Interviewer: The target is a DUF3558 domain-containing protein from Nonomuraea.

Target sequence: MKGHIFSPIATITALLLLAACQEQTSPPVNTTPLPSVAAPPYICDYIPLGAVQLMTGIREPIVKGNFDLTVGKELDGKNYGTGGCWIYQPTGNKSKVLQISLSPAGSKQEVEWEISQGAKPLPEIIPGAIGHYSQDGSADNAQASAVLVHGLNEVIVDLIHGVKGRDNAADAAALMELIAPKLIPGATPTTEKTRD

Starting antibody Fv: VH: EVQLVESGGGLVQPGGSLRLSCAASGFDISTDYIHWVRQAPGKGLEWVARIRKLGGSIRYADSVKGRFTISADTSKNTAYLQMNSLRAEDTAVYYCSREPWFGGNFLEVWGQGTLVTVSS VL: DIQMTQSPSSLSASVGDRVTITCRASQDIIIFLAWYQQKPGKAPKLLIYSAYILQSGVPSRFSGSRSGTDFTLTISSLQPEDFATYYCQQSYAGIYTFGQGTKVEIK

The predicted pose of the binder on its target:
């Protein structure tokens, strides 16, 4: 397999290549960090597909759900939303691998409690927001979560089956940073310094 | 089908200990909140504790703090309530319940309950 | 702690009656309120969550409403299967408190 006589002949024609390849039975894990800026295409209208593909290892996930950012105004005259996005393996047992929620369950006291118990704090993604993230102690499932609260709104990112070898806690936190500014009604990013 | 089945109730003396189990099927308990709610004979419902294993979230009612411990074993898809220093007022039917990880914080699915009697 | 004052503690009613049960929270809990029905010897059953929203499979004769910290469960036309005990439950800030219950009995 090594040596520079493996030129483009790529001909290590299929036959020869198959006979010579013994060591690597699977490709290396893609450890590319999630993008720092949300970009299309989106699933569930708000979730960057590219980020989901990286953190789950799934190119064409089965996706269900949507979000309603106006429900609080309609019911209460208040700024909160609701909804969820469920992401599934497309083959095999079609298990759920990632889920994202928006709900009027926001409590700063809950976030402060979790941080006091060892969860890592999220940066201030939105003015006045507070959040945490953590790796589940179970290495077998590559699990992690992130929670962000802004006013009445709570956003949860649950990575149920990530990619072994990636930093799954960082993936959950990074996805939260990508989605929360648009997903939380009335929010503006804290990184904006010019106006507004 | 989503189901919850409690077990481990029984008769115990004051100051004793008991461990309740809540076996879940049809969903993965690691991502949802599992609650314990109790009901003394002829009385109303009293919330006891909740756990969400993913994210490590645990809360207790003041009446049980320091005496009860909620836990979960994801390999068995089972939640537990370890009850220590039991008192007569802990006599109740103990229900486990599922709160979906999303939505307005409600107890959607309930088990049948298990009776704990603390006789003094 | 948030106190939930539920009233009445019991009521007698006939089939076809309109029944109203109220809960008052000791502080603002927004929409973090649910209603449950419990029949003797059975586990509670969720009726309404987020103050207003009917759980799947619950008959449309049940409805919830809110005015500030006052919450109401209404049964528009009582049916024989509705004789039960009803509980409200607040869940603001991750702490859960039930009302004392309202027993609805046949007249």
């Amino acid at each position: 397999m090594k040596g520079h006589i493996f030129s483009p002949i790529a001909t290590i024609t299929a036959l020869l290549l198959l006979a010579a390849c013994q060591e690597q039975t699977s490709p290396p894990v893609n450890t590319t960090p999630l993008p720092s800026v949300a970009a299309p295409p989106y699933i569930c209208d708000y979730i960057p597909l590219g980020a989901v593909q990286l953190m789950t290892g799934i190119r064409e996930p089965i996706v269900k759900g949507n979000f309603d950012l106006t429900v609080g105004k309609e019911l209460d005259g208040k700024n909160y939303g609701t909804g969820g996005c469920w992401i599934y393996q497309p083959t095999g047992n079609k298990s759920k691998v990632l889920q994202i929620s928006l709900s009027p369950a926001g409590s700063k006291q809950e976030v402060e409690w979790e941080i006091s118990q060892g969860a890592k704090p999220l940066p201030e993604i939105i003015p006045g927001a507070i959040g945490h993230y953590s790796q589940d102690g179970s290495a077998d499932n590559a699990q992690a979560s992130a929670v962000l609260v802004h006013g009445l709104n709570e956003v949860i990112v649950d990575l149920i089956h990530g990619v072994k070898g990636r930093d799954n806690a960082a993936d959950a936190a990074a996805l939260m940073e990508l989605i929360a500014p648009k997903l939380i009604p009335g929010a503006t990013p804290t990184t904006e310094k010019t106006r507004d | 089908e989503v189901q919850l089945v409690e077990s481990g109730g029984g008769l115990v003396q004051p100051g004793g200990s008991l461990r309740l189990s809540c076996a879940a099927s049809g969903f993965d308990i690691s991502t949802d909140y599992i609650h314990w709610v109790r009901q003394a004979p002829g009385k109303g419902l009293e919330w006891v504790a909740r756990i969400r294993k993913l994210g490590g979230s645990i809360r207790y009612a003041d009446s049980v703090k320091g005496r009860f411990t909620i836990s979960a074993d994801t390999s068995k898809n089972t939640a537990y309530l370890q009850m220590n220093s039991l008192r007569a007022e802990d006599t109740a039917v103990y229900y486990c319940s599922r709160e979906p990880w999303f939505g307005g914080n409600f107890l959607e699915v309930w088990g049948q309950g298990t009776l704990v009697t603390v006789s003094s | 702690d948030i106190q939930m004052t539920q009233s009445p503690s019991s009521l007698s009613a006939s089939v076809g009656d309109r029944v109203t049960i109220t809960c008052r929270a000791s502080q603002d809990i927004i929409i973090f309120l649910a209603w449950y029905q419990q029949k003797p010897g059975k586990a509670p059953k969720l009726l309404i969550y987020s103050a207003y929203i009917l759980q799947s499979g619950v008959p449309s004769r049940f409805s919830g409403s809110r005015s500030g910290t006052d919450f109401t469960l209404t049964i528009s036309s009582l049916q024989p299967e509705d004789f039960a005990t009803y509980y409200c439950q607040q869940s603001y800030a991750g702490i859960y408190t039930f009302g004392q219950g309202t027993k609805v009995e046949i007249k």

Designer: Every structure and binding outcome here is a prediction, with no measured affinity behind it.

Interviewer: Numbering each chain sequentially, the first round pairs heavy-chain p.Ser30Leu in CDR-H1 with light-chain p.Ala93Asp in CDR-L3. The serine has no stable contact, and the alanine grazes target Ser107 and Glu110. Is this predicted to improve on the starting design?

Designer: Yes, it is an improvement and becomes the current lead. The leucine brushes target Gln143 and Ile160, the aspartate grazes Glu110, and heavy-chain Thr31 now rests against target Gln99. Extra packing may help, but neither change can be credited alone.

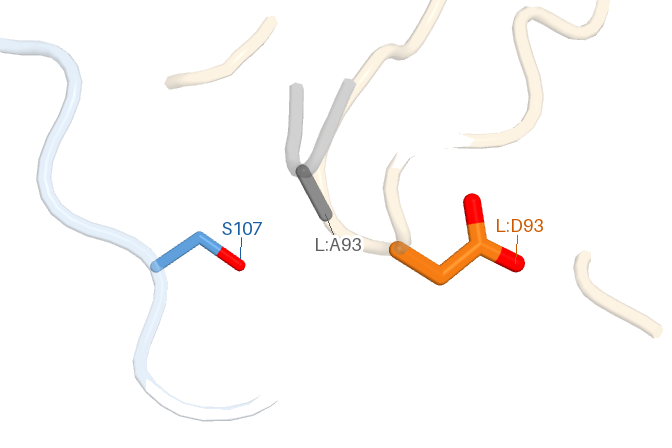
Light-chain p.Ala93Asp near target Ser107, with the old side chain gray, the new one orange and target residues blue. In every panel, a dashed line is a polar contact in that particular model; the discussion ignores those that don't recur across predictions.

Interviewer: In CDR-H2, heavy-chain Arg50 forms salt bridges with target Glu110 and Glu114, while Leu54 lies against target Asp136, Gln143 and Asp158. Does p.Arg50Lys/p.Leu54Glu reduce predicted affinity?

Designer: Yes, it seems to fall sharply, and the lead stays. No reliable binding pose emerges. Lysine may not bridge both glutamates as arginine does, and glutamate may be repelled by the aspartates, but these are guesses.

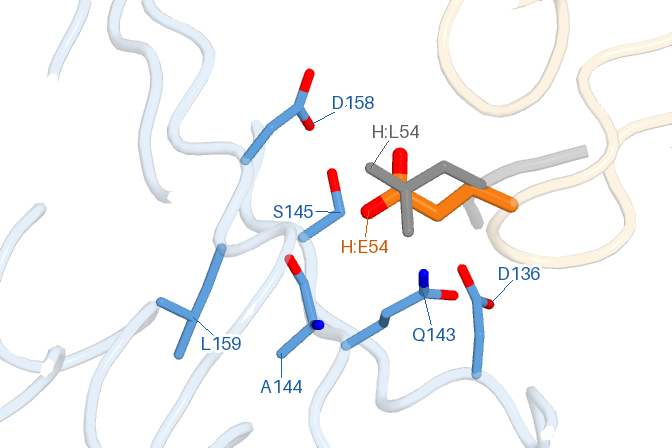
Heavy-chain p.Leu54Glu overlaid on the earlier pose, near target Asp136, Gln143 and Asp158.

Interviewer: Heavy-chain Trp101 in CDR-H3 covers target Trp86, Gln99, Ile100, Ser101 and Ile156. Assume p.Trp101Pro is introduced. Is binding predicted to drop?

Designer: No, it is predicted to stay level, and the lead stands. Proline only skims target Gln99, Ser101 and Ser103, so the tryptophan's broad contact with these strands may contribute less than it appears to.

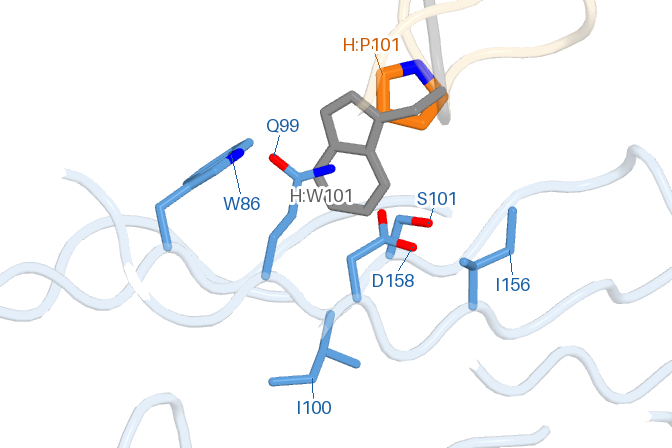
Heavy-chain p.Trp101Pro beside target Trp86, Gln99, Ser101 and Ile156.

Interviewer: Light-chain Ile30 in CDR-L1 touches target Leu152. Tyr92 in CDR-L3 packs and hydrogen-bonds with target Gln109, and its backbone bonds to Ser107. Does p.Ile30Asp/p.Tyr92Ala give better predicted affinity than the current lead?

Designer: Yes, better, and both changes carry forward. The aspartate still touches target Leu152 and adds a salt bridge to Lys78, while the alanine keeps only the backbone bond. Heavy-chain Arg52 and Gly103 gain hydrogen bonds to target Ser145 and Ser103, respectively. The new charge pair is a plausible reason, though this round cannot separate the changes.

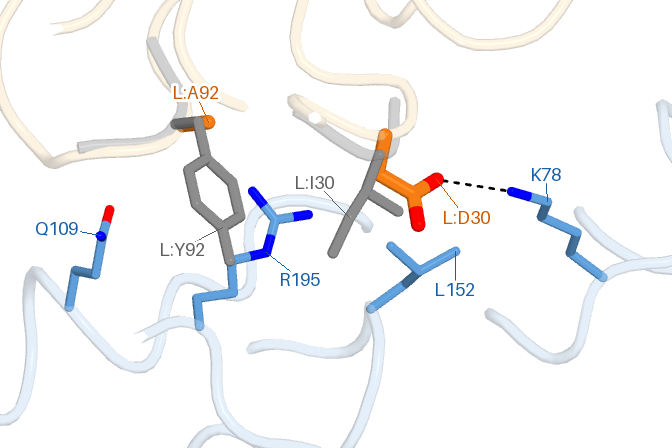
Light-chain p.Ile30Asp/p.Tyr92Ala with target Lys78, Gln109 and Leu152.

Interviewer: Heavy-chain Arg52 bonds to target Ser145 and pairs with Asp158. Leu54 rests against both, plus target Asp136 and Gln143. Can I order p.Arg52Ser/p.Leu54Pro without worrying about losing binding?

Designer: No, predicted binding drops steeply, so the lead is unchanged. The variant has no trustworthy pose. Serine cannot make a salt bridge and proline may distort CDR-H2, so either could be responsible.

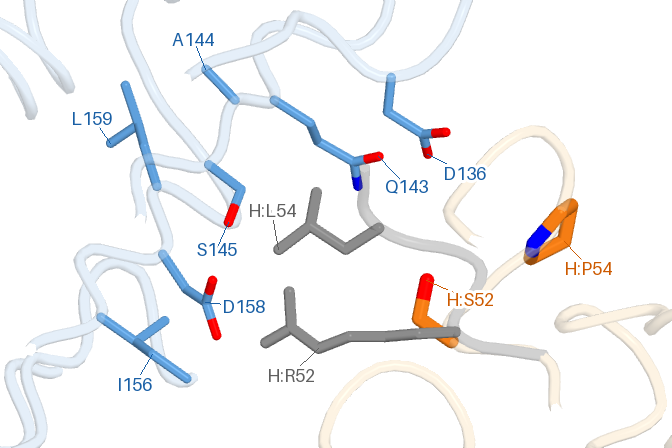
Heavy-chain p.Arg52Ser/p.Leu54Pro overlaid on the earlier pose, near target Gln143, Ser145 and Asp158.

Interviewer: Light-chain Asp30 pairs with target Lys78 and touches Leu152. Which direction does predicted affinity move with p.Asp30Leu?

Designer: Downward, so the aspartate stays. Leucine keeps the contact with target Leu152 but loses the salt bridge. Heavy-chain Thr31 and Asn105 also lose contacts with target Gln99 and Ala105, respectively. This single change suggests that the negative charge matters here.

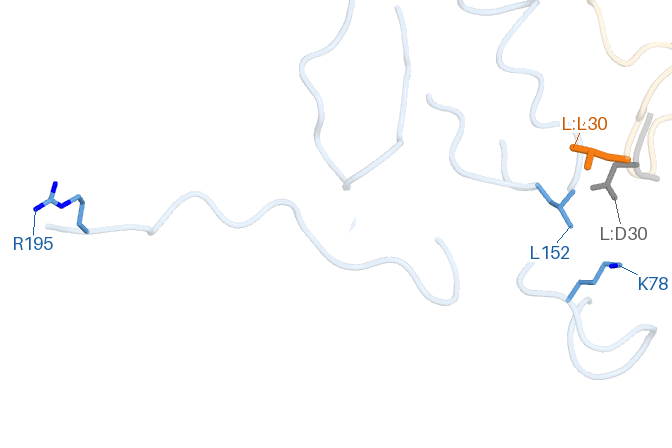
Light-chain p.Asp30Leu near target Lys78 and Leu152.

Interviewer: Heavy-chain Glu99 in CDR-H3 has no lasting target contact. Is p.Glu99Thr predicted to improve on the current lead?

Designer: No, it is roughly equal and is not kept. Threonine makes no lasting contact either, which probably explains the tolerance. Heavy-chain Phe102 leaves target Gly83 and heavy-chain Gly103 loses its backbone bond, at no evident cost.

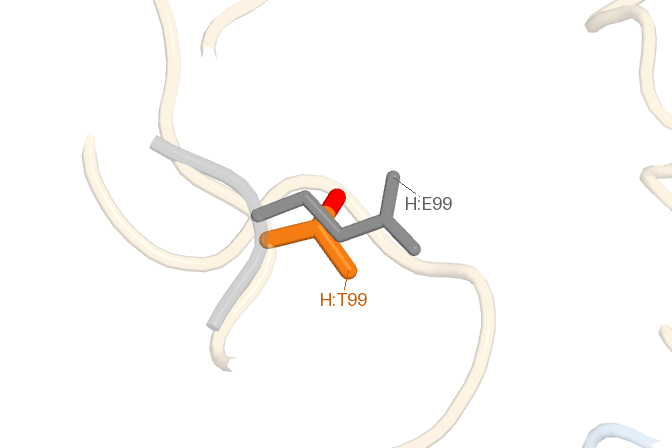
Heavy-chain p.Glu99Thr, with no target residue close enough to draw.

Interviewer: Heavy-chain Leu30 now sits against target Gln143, and light-chain Tyr52 in CDR-L2 against target Asp76. Does heavy-chain p.Leu30Phe with light-chain p.Tyr52Ser reduce predicted affinity?

Designer: Yes, it seems to decrease, and the lead holds. Phenylalanine still meets target Gln143, but serine scarcely reaches Asp76. Light-chain Ile31 gains contact with target Lys78, while heavy-chain Thr31 loses a hydrogen bond to target Gln99. Either the bulkier ring or the thinner packing could be the cause.

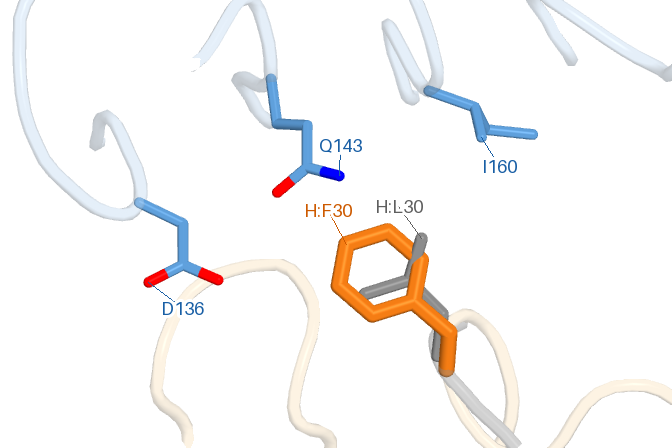
Heavy-chain p.Leu30Phe near target Asp136, Gln143 and Ile160.

Interviewer: Light-chain Phe32 in CDR-L1 lies against target Ala105, Gly106 and Leu152. Assume p.Phe32Gly is introduced. Is binding predicted to drop?

Designer: No, it is predicted to rise, making this the current lead. Glycine has no stable target contact, so the contacts do not explain the gain. Perhaps removing the ring relieves crowding against these target loops.

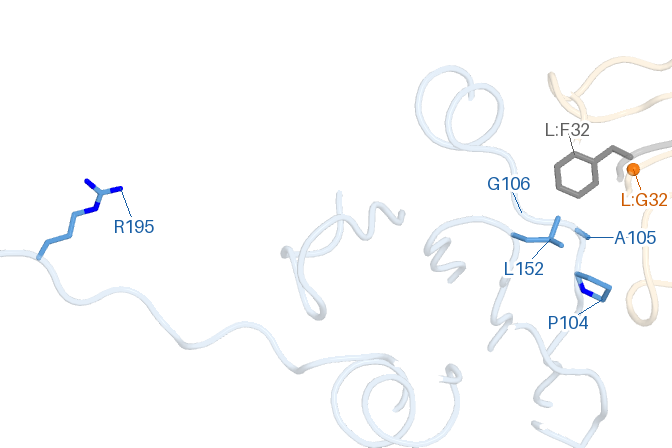
Light-chain p.Phe32Gly beside target Ala105, Gly106 and Leu152.

Interviewer: Heavy-chain Trp101 still spans target Trp86, Gln99, Ile100, Ser101 and Ile156. Does p.Trp101Val give better predicted affinity than the current lead?

Designer: No, about equal, so tryptophan remains. Valine touches only target Ile156, and heavy-chain Thr31 and Gly103 lose their hydrogen bonds. As with proline, the large ring appears dispensable.

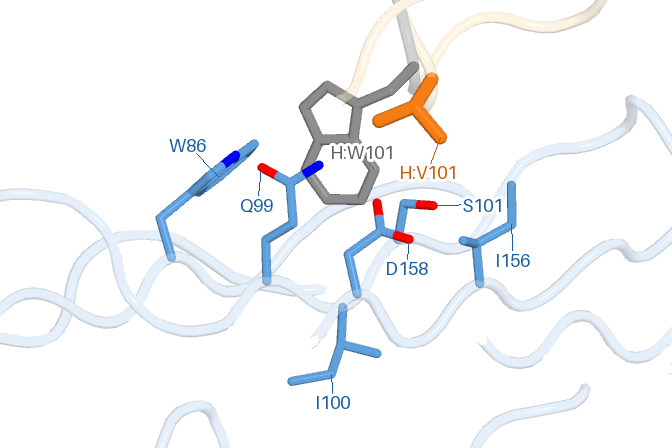
Heavy-chain p.Trp101Val near target Trp86, Gln99 and Ile156.

Interviewer: With that tryptophan and its contacts in place, can I order heavy-chain p.Trp101Ile without worrying about losing binding?

Designer: Yes, predicted binding holds steady, and so does the lead. Isoleucine meets target Gln99, Ser101 and Ile156. It covers more than valine yet fares similarly, suggesting that the extent of packing matters little here.

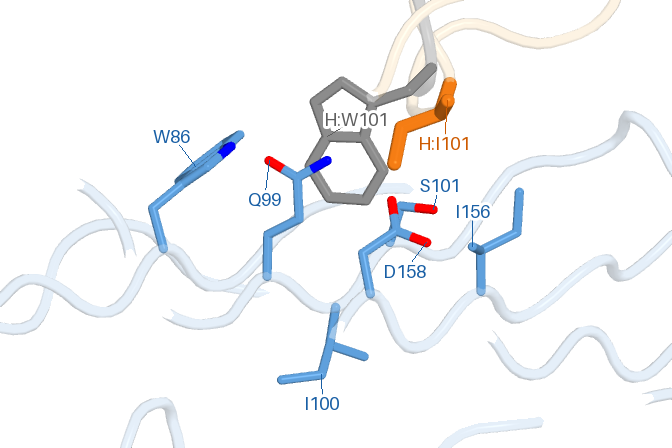
Heavy-chain p.Trp101Ile near target Gln99, Ser101 and Ile156.

Interviewer: Light-chain Tyr52 rests on target Asp76. Which direction does predicted affinity move with p.Tyr52Ile?

Designer: Nowhere, and the lead stays put. Isoleucine touches target Leu75 as well as Asp76, while light-chain Ile31 leaves target Pro104 and heavy-chain Gly103 loses its backbone bond. Nonpolar bulk seems enough here, without an aromatic ring.

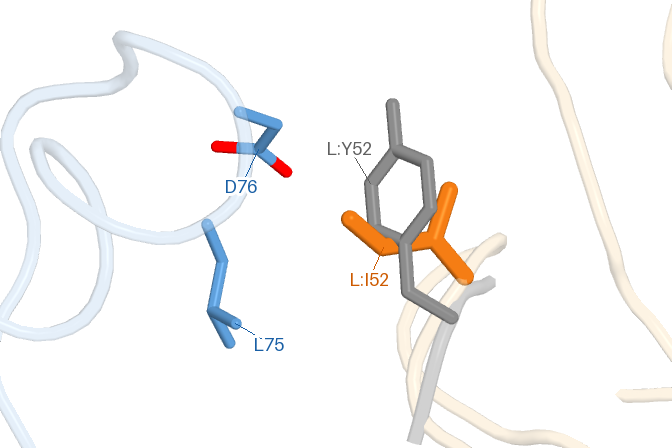
Light-chain p.Tyr52Ile beside target Leu75 and Asp76.

Interviewer: In CDR-H2, heavy-chain Leu54 contacts target Gln143, Ser145 and Asp158, and Ser57 hydrogen-bonds to target Glu114. Is p.Leu54Gln/p.Ser57Lys predicted to improve on the current lead?

Designer: No, it is a step backward and is dropped. Glutamine bonds to target Asp136 and the backbone of Ala144 and Leu159. Lysine lies against target Glu114 without a salt bridge, and heavy-chain Arg50 loses its own bridge to that residue. The new bonds may not repay those disrupted at Glu114.

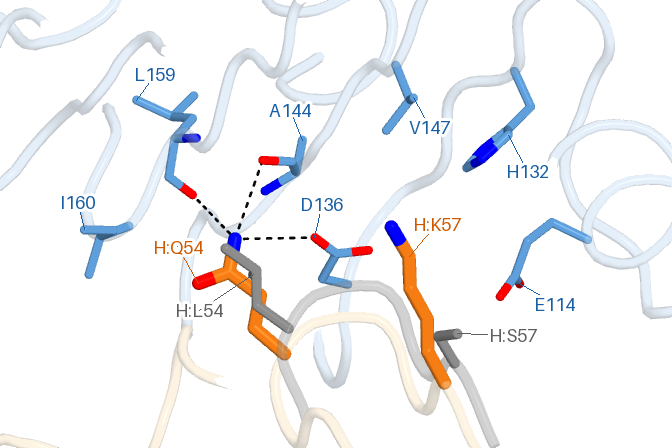
Heavy-chain p.Leu54Gln/p.Ser57Lys with target Glu114, Asp136, Ala144 and Leu159.

Interviewer: Heavy-chain Phe102 in CDR-H3 covers target Gly83, Gly84, Trp86 and Ser101. Does p.Phe102Asp reduce predicted affinity?

Designer: No, it seems steady, and the lead is retained. Aspartate just brushes target Trp86, Ser101 and Ser103. Like its neighbor, this ring apparently contributes little by itself.

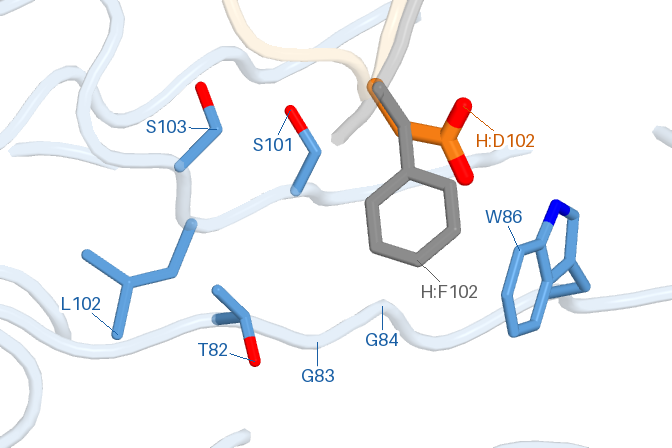
Heavy-chain p.Phe102Asp near target Gly83, Gly84, Trp86 and Ser101.

Interviewer: Heavy-chain Ser57 bonds to target Glu114, and light-chain Gly94 in CDR-L3 grazes target Ser107 and Glu110. Assume heavy-chain p.Ser57Gly and light-chain p.Gly94Ile are introduced together. Is binding predicted to drop?

Designer: Yes, by a wide margin, so neither is kept. The new glycine hardly reaches target Glu114, and the isoleucine presses on Glu110. Heavy-chain Leu54 gains contact with target Asp136, but heavy-chain Arg50 again loses its bridge to Glu114, and light-chain Ala92 loses its backbone bond to target Ser107. The missing hydroxyl, the added bulk or both may unsettle binding along this target helix.

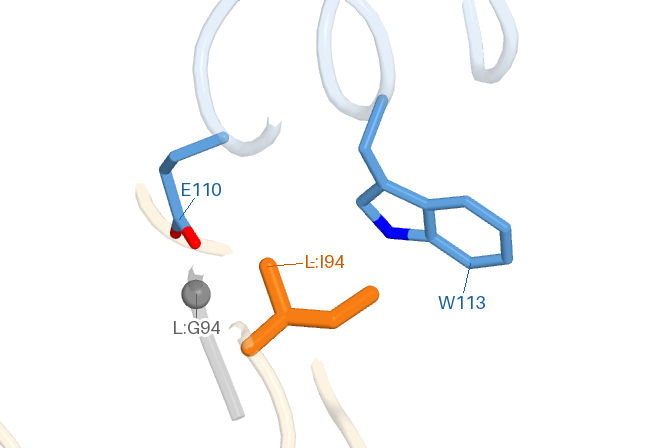
Light-chain p.Gly94Ile beside target Glu110 and Trp113.

Interviewer: Which design comes out best overall?

Designer: The one combining heavy-chain p.Ser30Leu with light-chain p.Ile30Asp/p.Phe32Gly/p.Tyr92Ala/p.Ala93Asp. It is predicted to bind far better than the starting design, with a confidently modelled interface.

Final sequence: VH: EVQLVESGGGLVQPGGSLRLSCAASGFDILTDYIHWVRQAPGKGLEWVARIRKLGGSIRYADSVKGRFTISADTSKNTAYLQMNSLRAEDTAVYYCSREPWFGGNFLEVWGQGTLVTVSS VL: DIQMTQSPSSLSASVGDRVTITCRASQDIDIGLAWYQQKPGKAPKLLIYSAYILQSGVPSRFSGSRSGTDFTLTISSLQPEDFATYYCQQSADGIYTFGQGTKVEIK

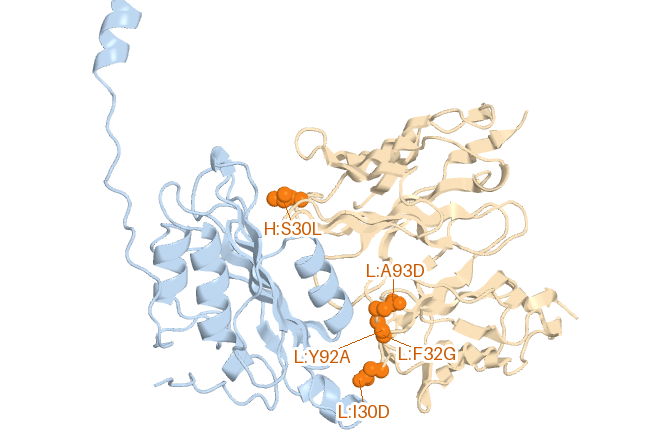
The final complex, with the target pale blue, the binder pale orange and side chains that differ from the start as orange spheres.

Interviewer: What does this target want from a binder?

Designer: The predictions favor positive charge facing its acidic residues. Heavy-chain Arg50 pairs with target Glu110 and Glu114, heavy-chain Arg59 with Glu110, and heavy-chain Arg52 with Asp158. Nearby, they favor nonpolar heavy-chain Leu54 and the small hydroxyl of Ser57. Every round altering this CDR-H2 group fares worse, though always with paired changes, so individual roles remain uncertain.

On the light chain, they favor an acidic residue at position 30 facing target Lys78, and glycine over phenylalanine at 32. Light-chain position 52 accepts tyrosine or isoleucine, while heavy-chain positions 99, 101 and 102 each tolerate the replacements tried.

They argue against disturbing the bonds to target Glu114 or removing the charge opposite Lys78, and, less certainly, against bulk at light-chain position 94. A large aromatic contact is not, by itself, a sign of stronger predicted binding.